Interface Chemistry of a Minibinder Against Molybdenum Cofactor Biosynthesis Protein B

The starting design is a 79-residue minibinder that lays two helices and an acidic tail against molybdenum cofactor biosynthesis protein B. Nothing here is measured in a laboratory: structures and outcomes alike are computed.

Target sequence: MSQVSTEFIPTRIAILTVSNRRGEEDDTSGHYLRDSAQEAGHHVVDKAIVKENRYAIRAQVSAWIASDDVQVVLITGGTGLTEGDQAPEALLPLFDREVEGFGEVFRMLSFEEIGTSTLQSRAVAGVANKTLIFAMPGSTKACRTAWENIIAPQLDARTRPCNFHPHLKK

Starting design: NRFLRAILARLKAIRERLSQLAVAFWRRKDSSPEAAELLEETDAIVRSVNQIIRAVKQLIRELEGGGDDADLDADDAAN

Backbone model:
Amino acid sequence: MSQVSTEFIPTRIAILTVSNRRGEEDDTSGHYLRDSAQEAGHHVVDKAIVKENRYAIRAQVSAWIASDDVQVVLITGGTGLTEGDQAPEALLPLFDREVEGFGEVFRMLSFEEIGTSTLQSRAVAGVANKTLIFAMPGSTKACRTAWENIIAPQLDARTRPCNFHPHLKK
Amino acid sequence: NRFLRAILARLKAIRERLSQLAVAFWRRKDSSPEAAELLEETDAIVRSVNQIIRAVKQLIRELEGGGDDADLDADDAAN
């Protein structure tokens, strides 16, 4: 069981938006994640937008997995059920260990908001090279659900009985 | 209130720049005692800026009728 800290410890976060349509100016969900991470006290060390293409997603995320600078990757978009929704398929082969509970808790919370429509909302998480990766739907509301209720608490080294800090790069 | 929202946007921009400085100091902290000290000071300033941002958000909510309809957490489009 990993030891819990008595003080907040910033993490180094990279943010990826998966979209064929959005640029930096109108990347509302990516901006939400950046603002939220910074407001919690974390450092956003990179932010990118890639097309809805599993190889583009995989290339960017693999670079961050290999980097010493990036402890956490937050990914928004590409998680639906259409042909263009390829983020889970891009990411799952990269994981050393999947964090299946993320998708389970996300859909439990999303069910309270949108009912059975949550069945069409995929969410995946995992650890690769001690890099923690979360992928969530592309709406700001979905990002808020995941951030406020799941990710922010688990990136806080003070959260009891445990949090994800022991699993992160130095 | 347009004025308070402009202040909020500027505070968020300052926070982003301070976060970038913190990362730069973090990269040098093991080889430079000065960088380690600057990292601590920068993080402390970011915490202070975050307190001000939360206060400004609360004031906007109170003046605009307390509704959750204002998406202050993601409203960067009005820059």
């Amino acid at each position: 069981m990993s030891q819990v800290s008595t003080e907040f410890i910033p993490t180094r976060i990279a943010i990826l938006t998966v979209s064929n349509r959005r640029g930096e100016e109108d990347d509302t969900s990516g901006h939400y994640l950046r603002d939220s991470a910074q407001e919690a006290g974390h450092h956003v060390v990179d932010k990118a937008i890639v097309k809805e293409n599993r190889y583009a997603i995989r290339a960017q995320v693999s670079a961050w997995i290999a980097s010493d600078d990036v402890q956490v990757v937050l990914i928004t978009g590409g998680t639906g059920l259409t042909e263009g929704d390829q983020a889970p398929e891009a990411l799952l082969p990269l994981f050393d260990r999947e964090v299946e509970g993320f998708g389970e808790v996300f859909r439990m919370l999303s069910f309270e908001e949108i009912g059975t429509s949550t069945l069409q909302s995929r969410a995946v998480a995992g650890v690769a090279n001690k890099t923690l990766i979360f992928a969530m739907p592309g709406s700001t509301k979905a990002c808020r659900t995941a951030w406020e209720n799941i990710i922010a608490p688990q990136l806080d080294a003070r959260t009891r009985p445990c949090n994800f800090h022991p699993h992160l790069k130095k | 209130n347009r004025f308070l929202r402009a202040i909020l946007a500027r505070l968020k921009a300052i926070r982003e720049r301070l976060s970038q400085l913190a990362v730069a100091f973090w990269r040098r902290k093991d080889s430079s005692p000065e960088a380690a000290e600057l990292l601590e000071e920068t993080d402390a300033i970011v915490r202070s800026v975050n307190q001000i941002i939360r206060a400004v958000k609360q004031l906007i909510r109170e003046l605009e009728g307390g509704g959750d309809d204002a998406d202050l957490d993601a409203d960067d489009a009005a820059n």

On the binder's first helix, Lys12, Arg15, Glu16 and Arg27 form salt bridges with target Asp35, Glu39, Arg34 and Asp69, respectively. The second helix meets target Gln38, Glu39 and His43, while the tail reaches target Tyr32 and Arg144. Each design below mutates the best binder so far, called the parent sequence.

If histidine is put in place of Lys12 and tyrosine in place of Ile53, predicted binding drops sharply. Lys12 pairs with target Asp35, while Ile53, on the second helix, only grazes target Glu39. The mutant cannot be placed reliably, so either the lost charge or the added bulk could be responsible.

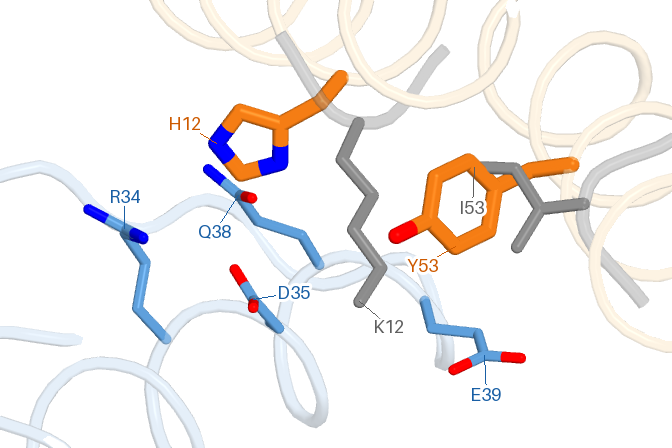
Histidine in place of Lys12 and tyrosine in place of Ile53, with old side chains gray, new ones orange, and target residues, including Asp35 and Glu39, blue. Each close-up shows one of several predicted models, with close polar atoms joined by dashes; the description keeps to bonds found in a majority of the models.

The form with leucine in place of Ala74 is predicted to perform on a par with the parent sequence, which is retained. Alanine at this tail position skims target Thr28, and leucine adds only a glancing contact with target Thr140.

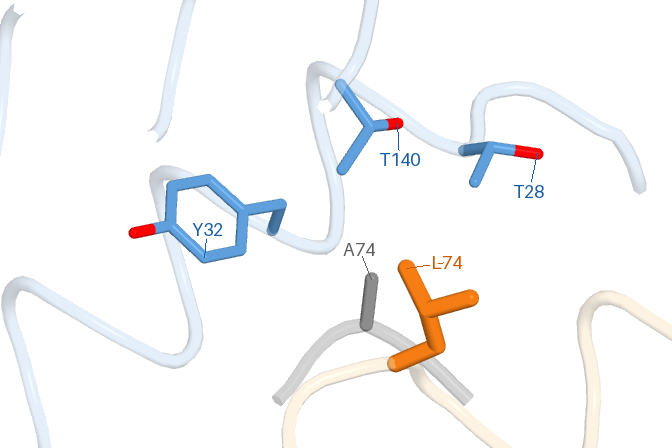
Leucine in place of Ala74, with target Thr28, Tyr32 and Thr140.

For glutamine in place of Arg15 together with tyrosine in place of Glu16, the prediction is greatly reduced binding. The original pair forms salt bridges with target Glu39 and Arg34, and the mutant has no dependable pose. Neutralizing both may remove useful attraction, but their effects are not separated here.

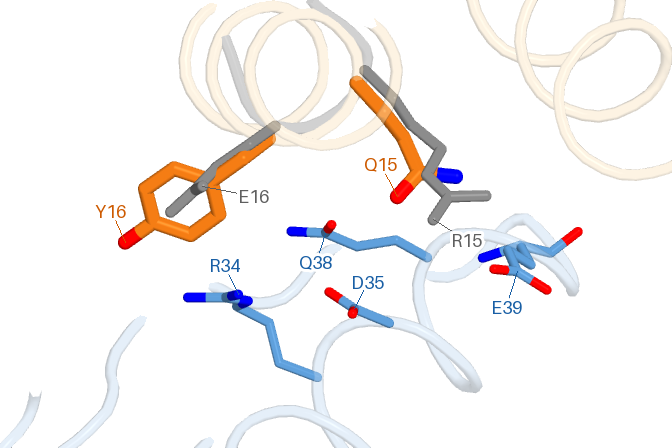
Glutamine in place of Arg15 and tyrosine in place of Glu16, with target Arg34, Gln38 and Glu39.

With aspartate in place of Val23, predicted affinity sinks far below that of the parent sequence. This first-helix valine rests on target His43 and Val45, whereas the mutant finds no convincing placement. A carboxylate is probably costly to bury against a nonpolar side chain.

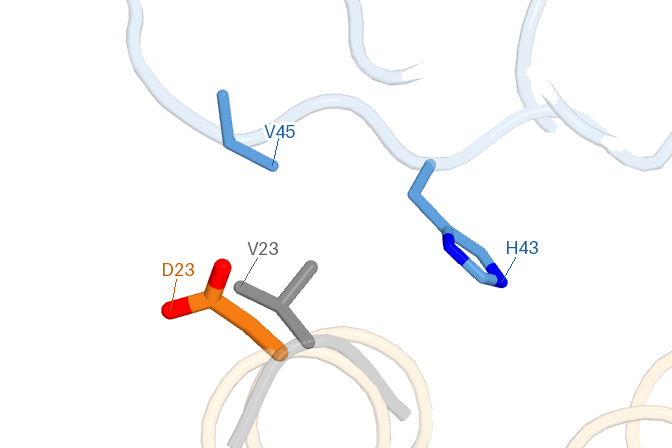
Aspartate in place of Val23, with target His43 and Val45.

Swapping in glycine in place of Ala22 yields a weaker predicted binder. A faint contact with target His43 disappears, and glycine's flexibility may also loosen the first helix.

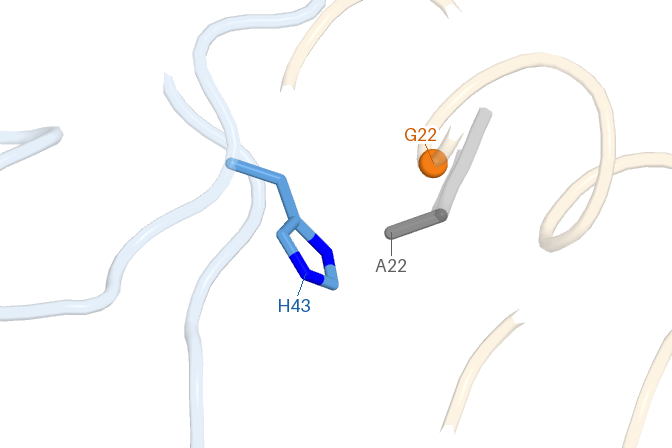
Glycine in place of Ala22, with target His43.

If leucine is put in place of Arg15 and proline in place of Asp76, predicted binding goes up. Leucine still lies against target Gln38 and Glu39 but gives up the salt bridge, while binder Ser19 gains a hydrogen bond to target His43. Tail position 76 makes no lasting contact in either form. Neither mutation can be credited alone, and both enter the parent sequence.

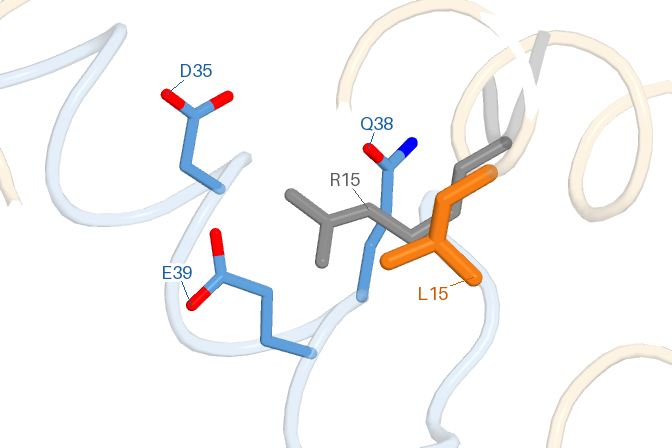
Leucine in place of Arg15, with target Asp35, Gln38 and Glu39.

The form with arginine in place of Leu15 and asparagine in place of Asp73 is predicted to outperform the parent sequence, and replaces it. The restored arginine pairs with target Asp35, as does binder Lys12. Asn73 stays against target Tyr32 and loses the salt bridge to target Arg144, but no longer holds a negative charge near target Glu39 and Glu148. Relief of that repulsion may contribute, though the two mutations are not tested separately.

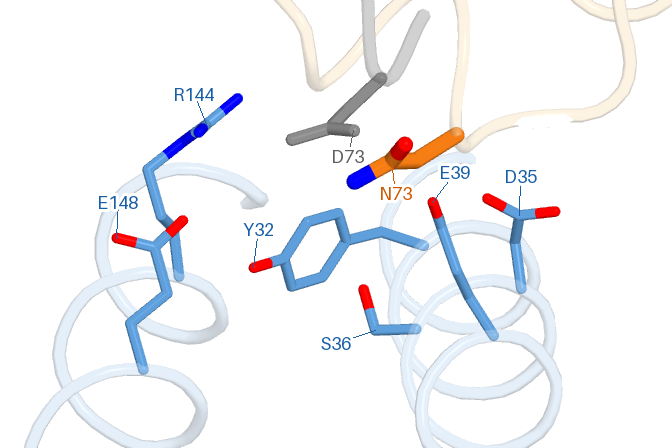
Asparagine in place of Asp73, with target Tyr32, Glu39, Arg144 and Glu148.

For tyrosine in place of Arg27 with threonine in place of Ala70, the prediction is reduced binding. Tyrosine trades the salt bridge with target Asp69 for a hydrogen bond and packing, while position 70 loses its light contacts with target Tyr32, Thr140 and Arg144. Binder Asp68 also loses its pairing with Arg144, so the cost could lie in the helix or the tail.

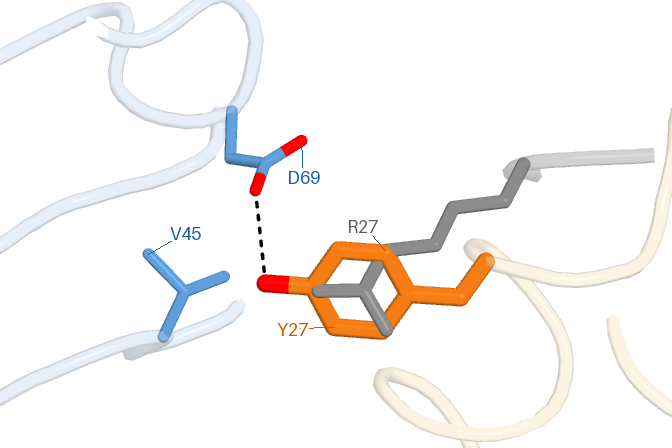
Tyrosine in place of Arg27, with target Val45 and Asp69.

With tyrosine in place of Glu16 as the sole mutation, predicted affinity falls far below that of the parent sequence. Glu16 now hydrogen-bonds to target Gln38, which tyrosine hardly meets. The ring seems a poor substitute for that polar contact, and may also have harmed the earlier double mutant containing it.

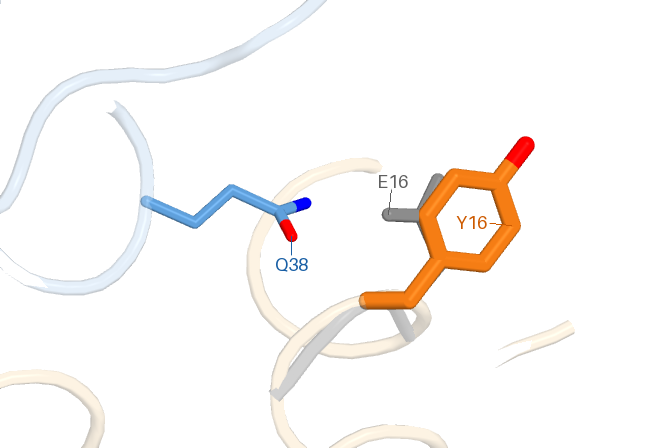
Tyrosine in place of Glu16, with target Gln38.

Swapping in aspartate in place of Arg54 leaves a much weaker predicted binder. This second-helix arginine lies against target Glu39, and aspartate puts a negative charge beside that carboxylate, making repulsion the likely cause.

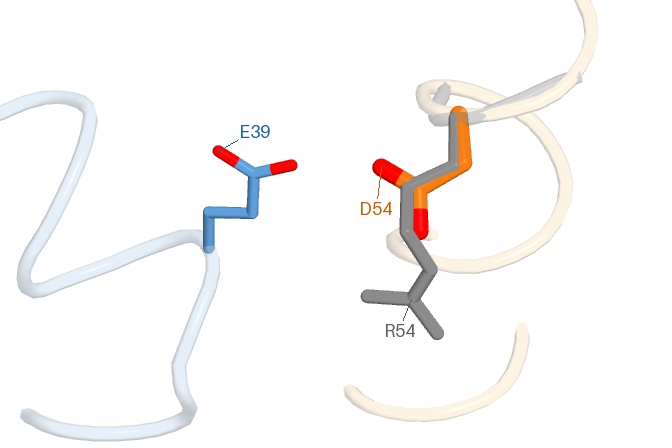
Aspartate in place of Arg54, with target Glu39.

If tyrosine is put in place of Asn50, predicted binding goes down steeply. From the second helix, asparagine hydrogen-bonds to the backbone of target Gln38 and Glu39. No reliable pose emerges with tyrosine, whose ring presumably cannot reproduce the small amide's close fit.

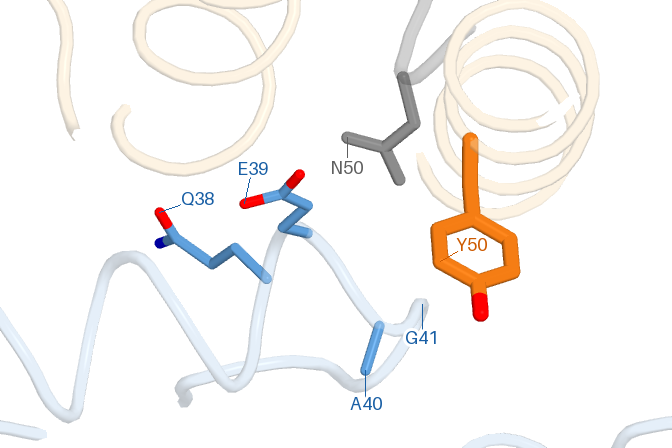
Tyrosine in place of Asn50, with target Gln38, Glu39, Ala40 and Gly41.

The form with threonine in place of Glu16 and serine in place of Asp68 is predicted to roughly match the parent sequence, and is not kept. Threonine preserves the hydrogen bond to target Gln38, suggesting that position 16 need not be charged. Serine gives up the salt bridge to target Arg144, perhaps offset by new tail contacts with target Ser36 and Thr28.

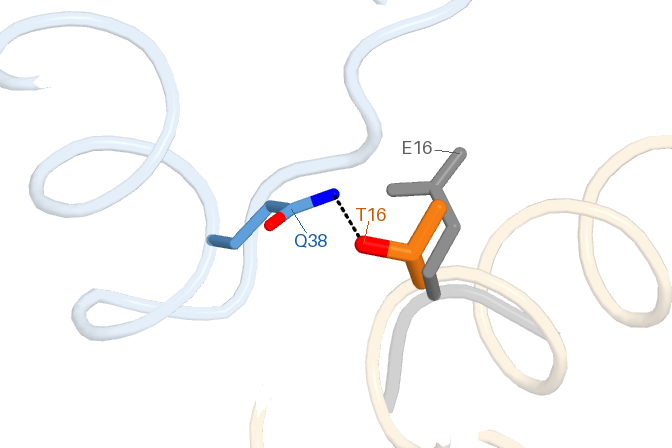
Threonine in place of Glu16, with target Gln38.

With asparagine in place of Ser19, predicted affinity rises above that of the parent sequence, and the mutation is carried forward. Serine hydrogen-bonds to target His43, whereas asparagine bonds to the backbone of target Val44 and packs against it and Gln38. The longer amide appears to tie the first helix to the target's strand. Binder Arg15 also regains its salt bridge with target Glu39.

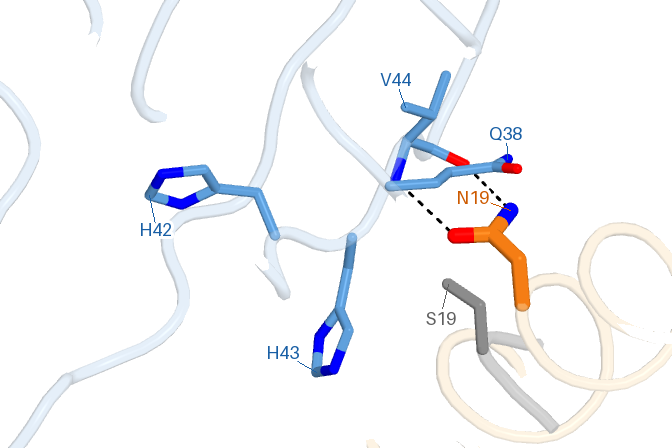
Asparagine in place of Ser19, with target Gln38, His43 and Val44.

Swapping in tyrosine in place of Leu39, on the binder's second helix, gives a weaker predicted binder. Leucine only brushes target His43, while tyrosine packs against it and adds a hydrogen bond. However, binder Ala22 loses its packing on His43, and binder Asn19 its packing on target Val44, so the ring may displace the first helix.

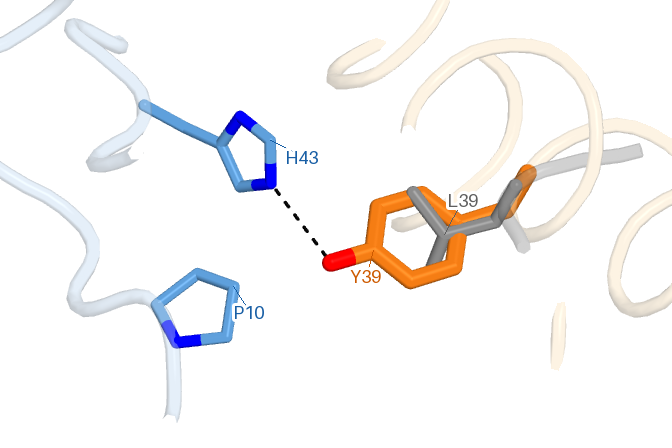
Tyrosine in place of Leu39, with target Pro10 and His43.

If alanine is put in place of both Gln51 and Leu63, predicted binding stays about level, and the parent sequence stands. Neither second-helix position engages the target consistently, before or after mutation.

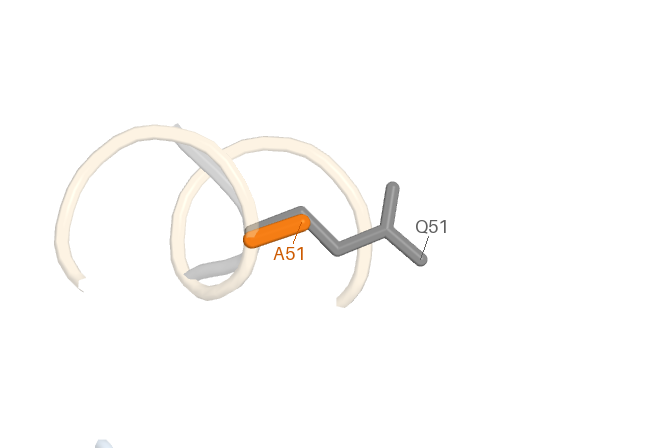
Alanine in place of Gln51, with no target residue near enough to draw.

For alanine in place of Glu37, the prediction is essentially unchanged binding, and the mutation is not adopted. Neither side chain at this second-helix position holds a contact with the target, and new packing between binder Ala70 and target Arg144 brings no evident benefit.

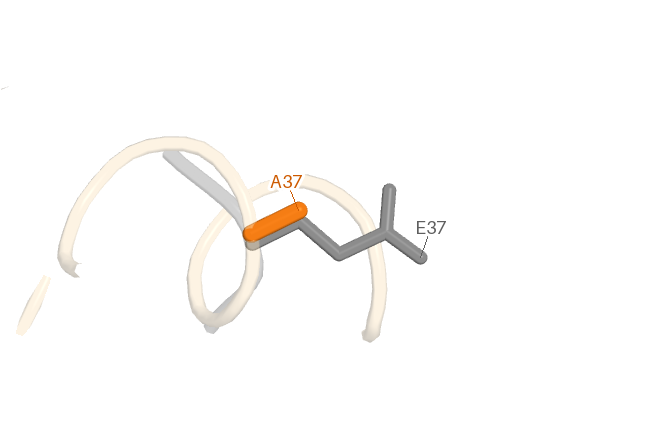
Alanine in place of Glu37, with no target residue close enough to show.

The best design overall carries asparagine in place of Ser19, asparagine in place of Asp73 and proline in place of Asp76. It is predicted to bind far better than the starting design, and its interface is modelled with confidence.

Final design: NRFLRAILARLKAIRERLNQLAVAFWRRKDSSPEAAELLEETDAIVRSVNQIIRAVKQLIRELEGGGDDADLNADPAAN

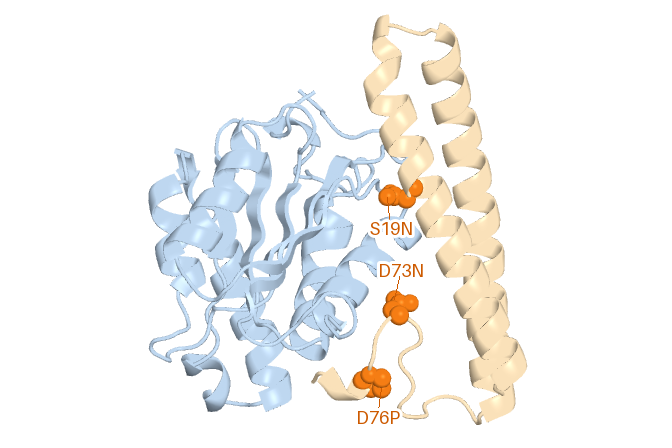
The final complex, with the target pale blue, the binder pale orange and side chains that differ from the start as orange spheres.

The predictions favor a binder that meets the target's acidic residues with positive charge: Lys12 and Arg15 at target Asp35, Arg15 and Lys57 at target Glu39, and Arg27 at target Asp69. They favor compact amides at binder positions 19 and 50 to bond with the target's backbone, and a polar residue such as glutamate or threonine at 16 for target Gln38. Binder Ala22 and Val23 supply small nonpolar surfaces against target His43 and Val45. Binder Trp26 and Asp43 also contact the target but are untested, and the support for neutral Asn73 and Pro76 in the tail comes only from paired mutations.

The predictions disfavor aspartate at binder positions 23 and 54, glycine at 22, and tyrosine at 16, 39 or 50. On this surface, complementary charge and well-placed hydrogen bonds appear to count for more than added bulk.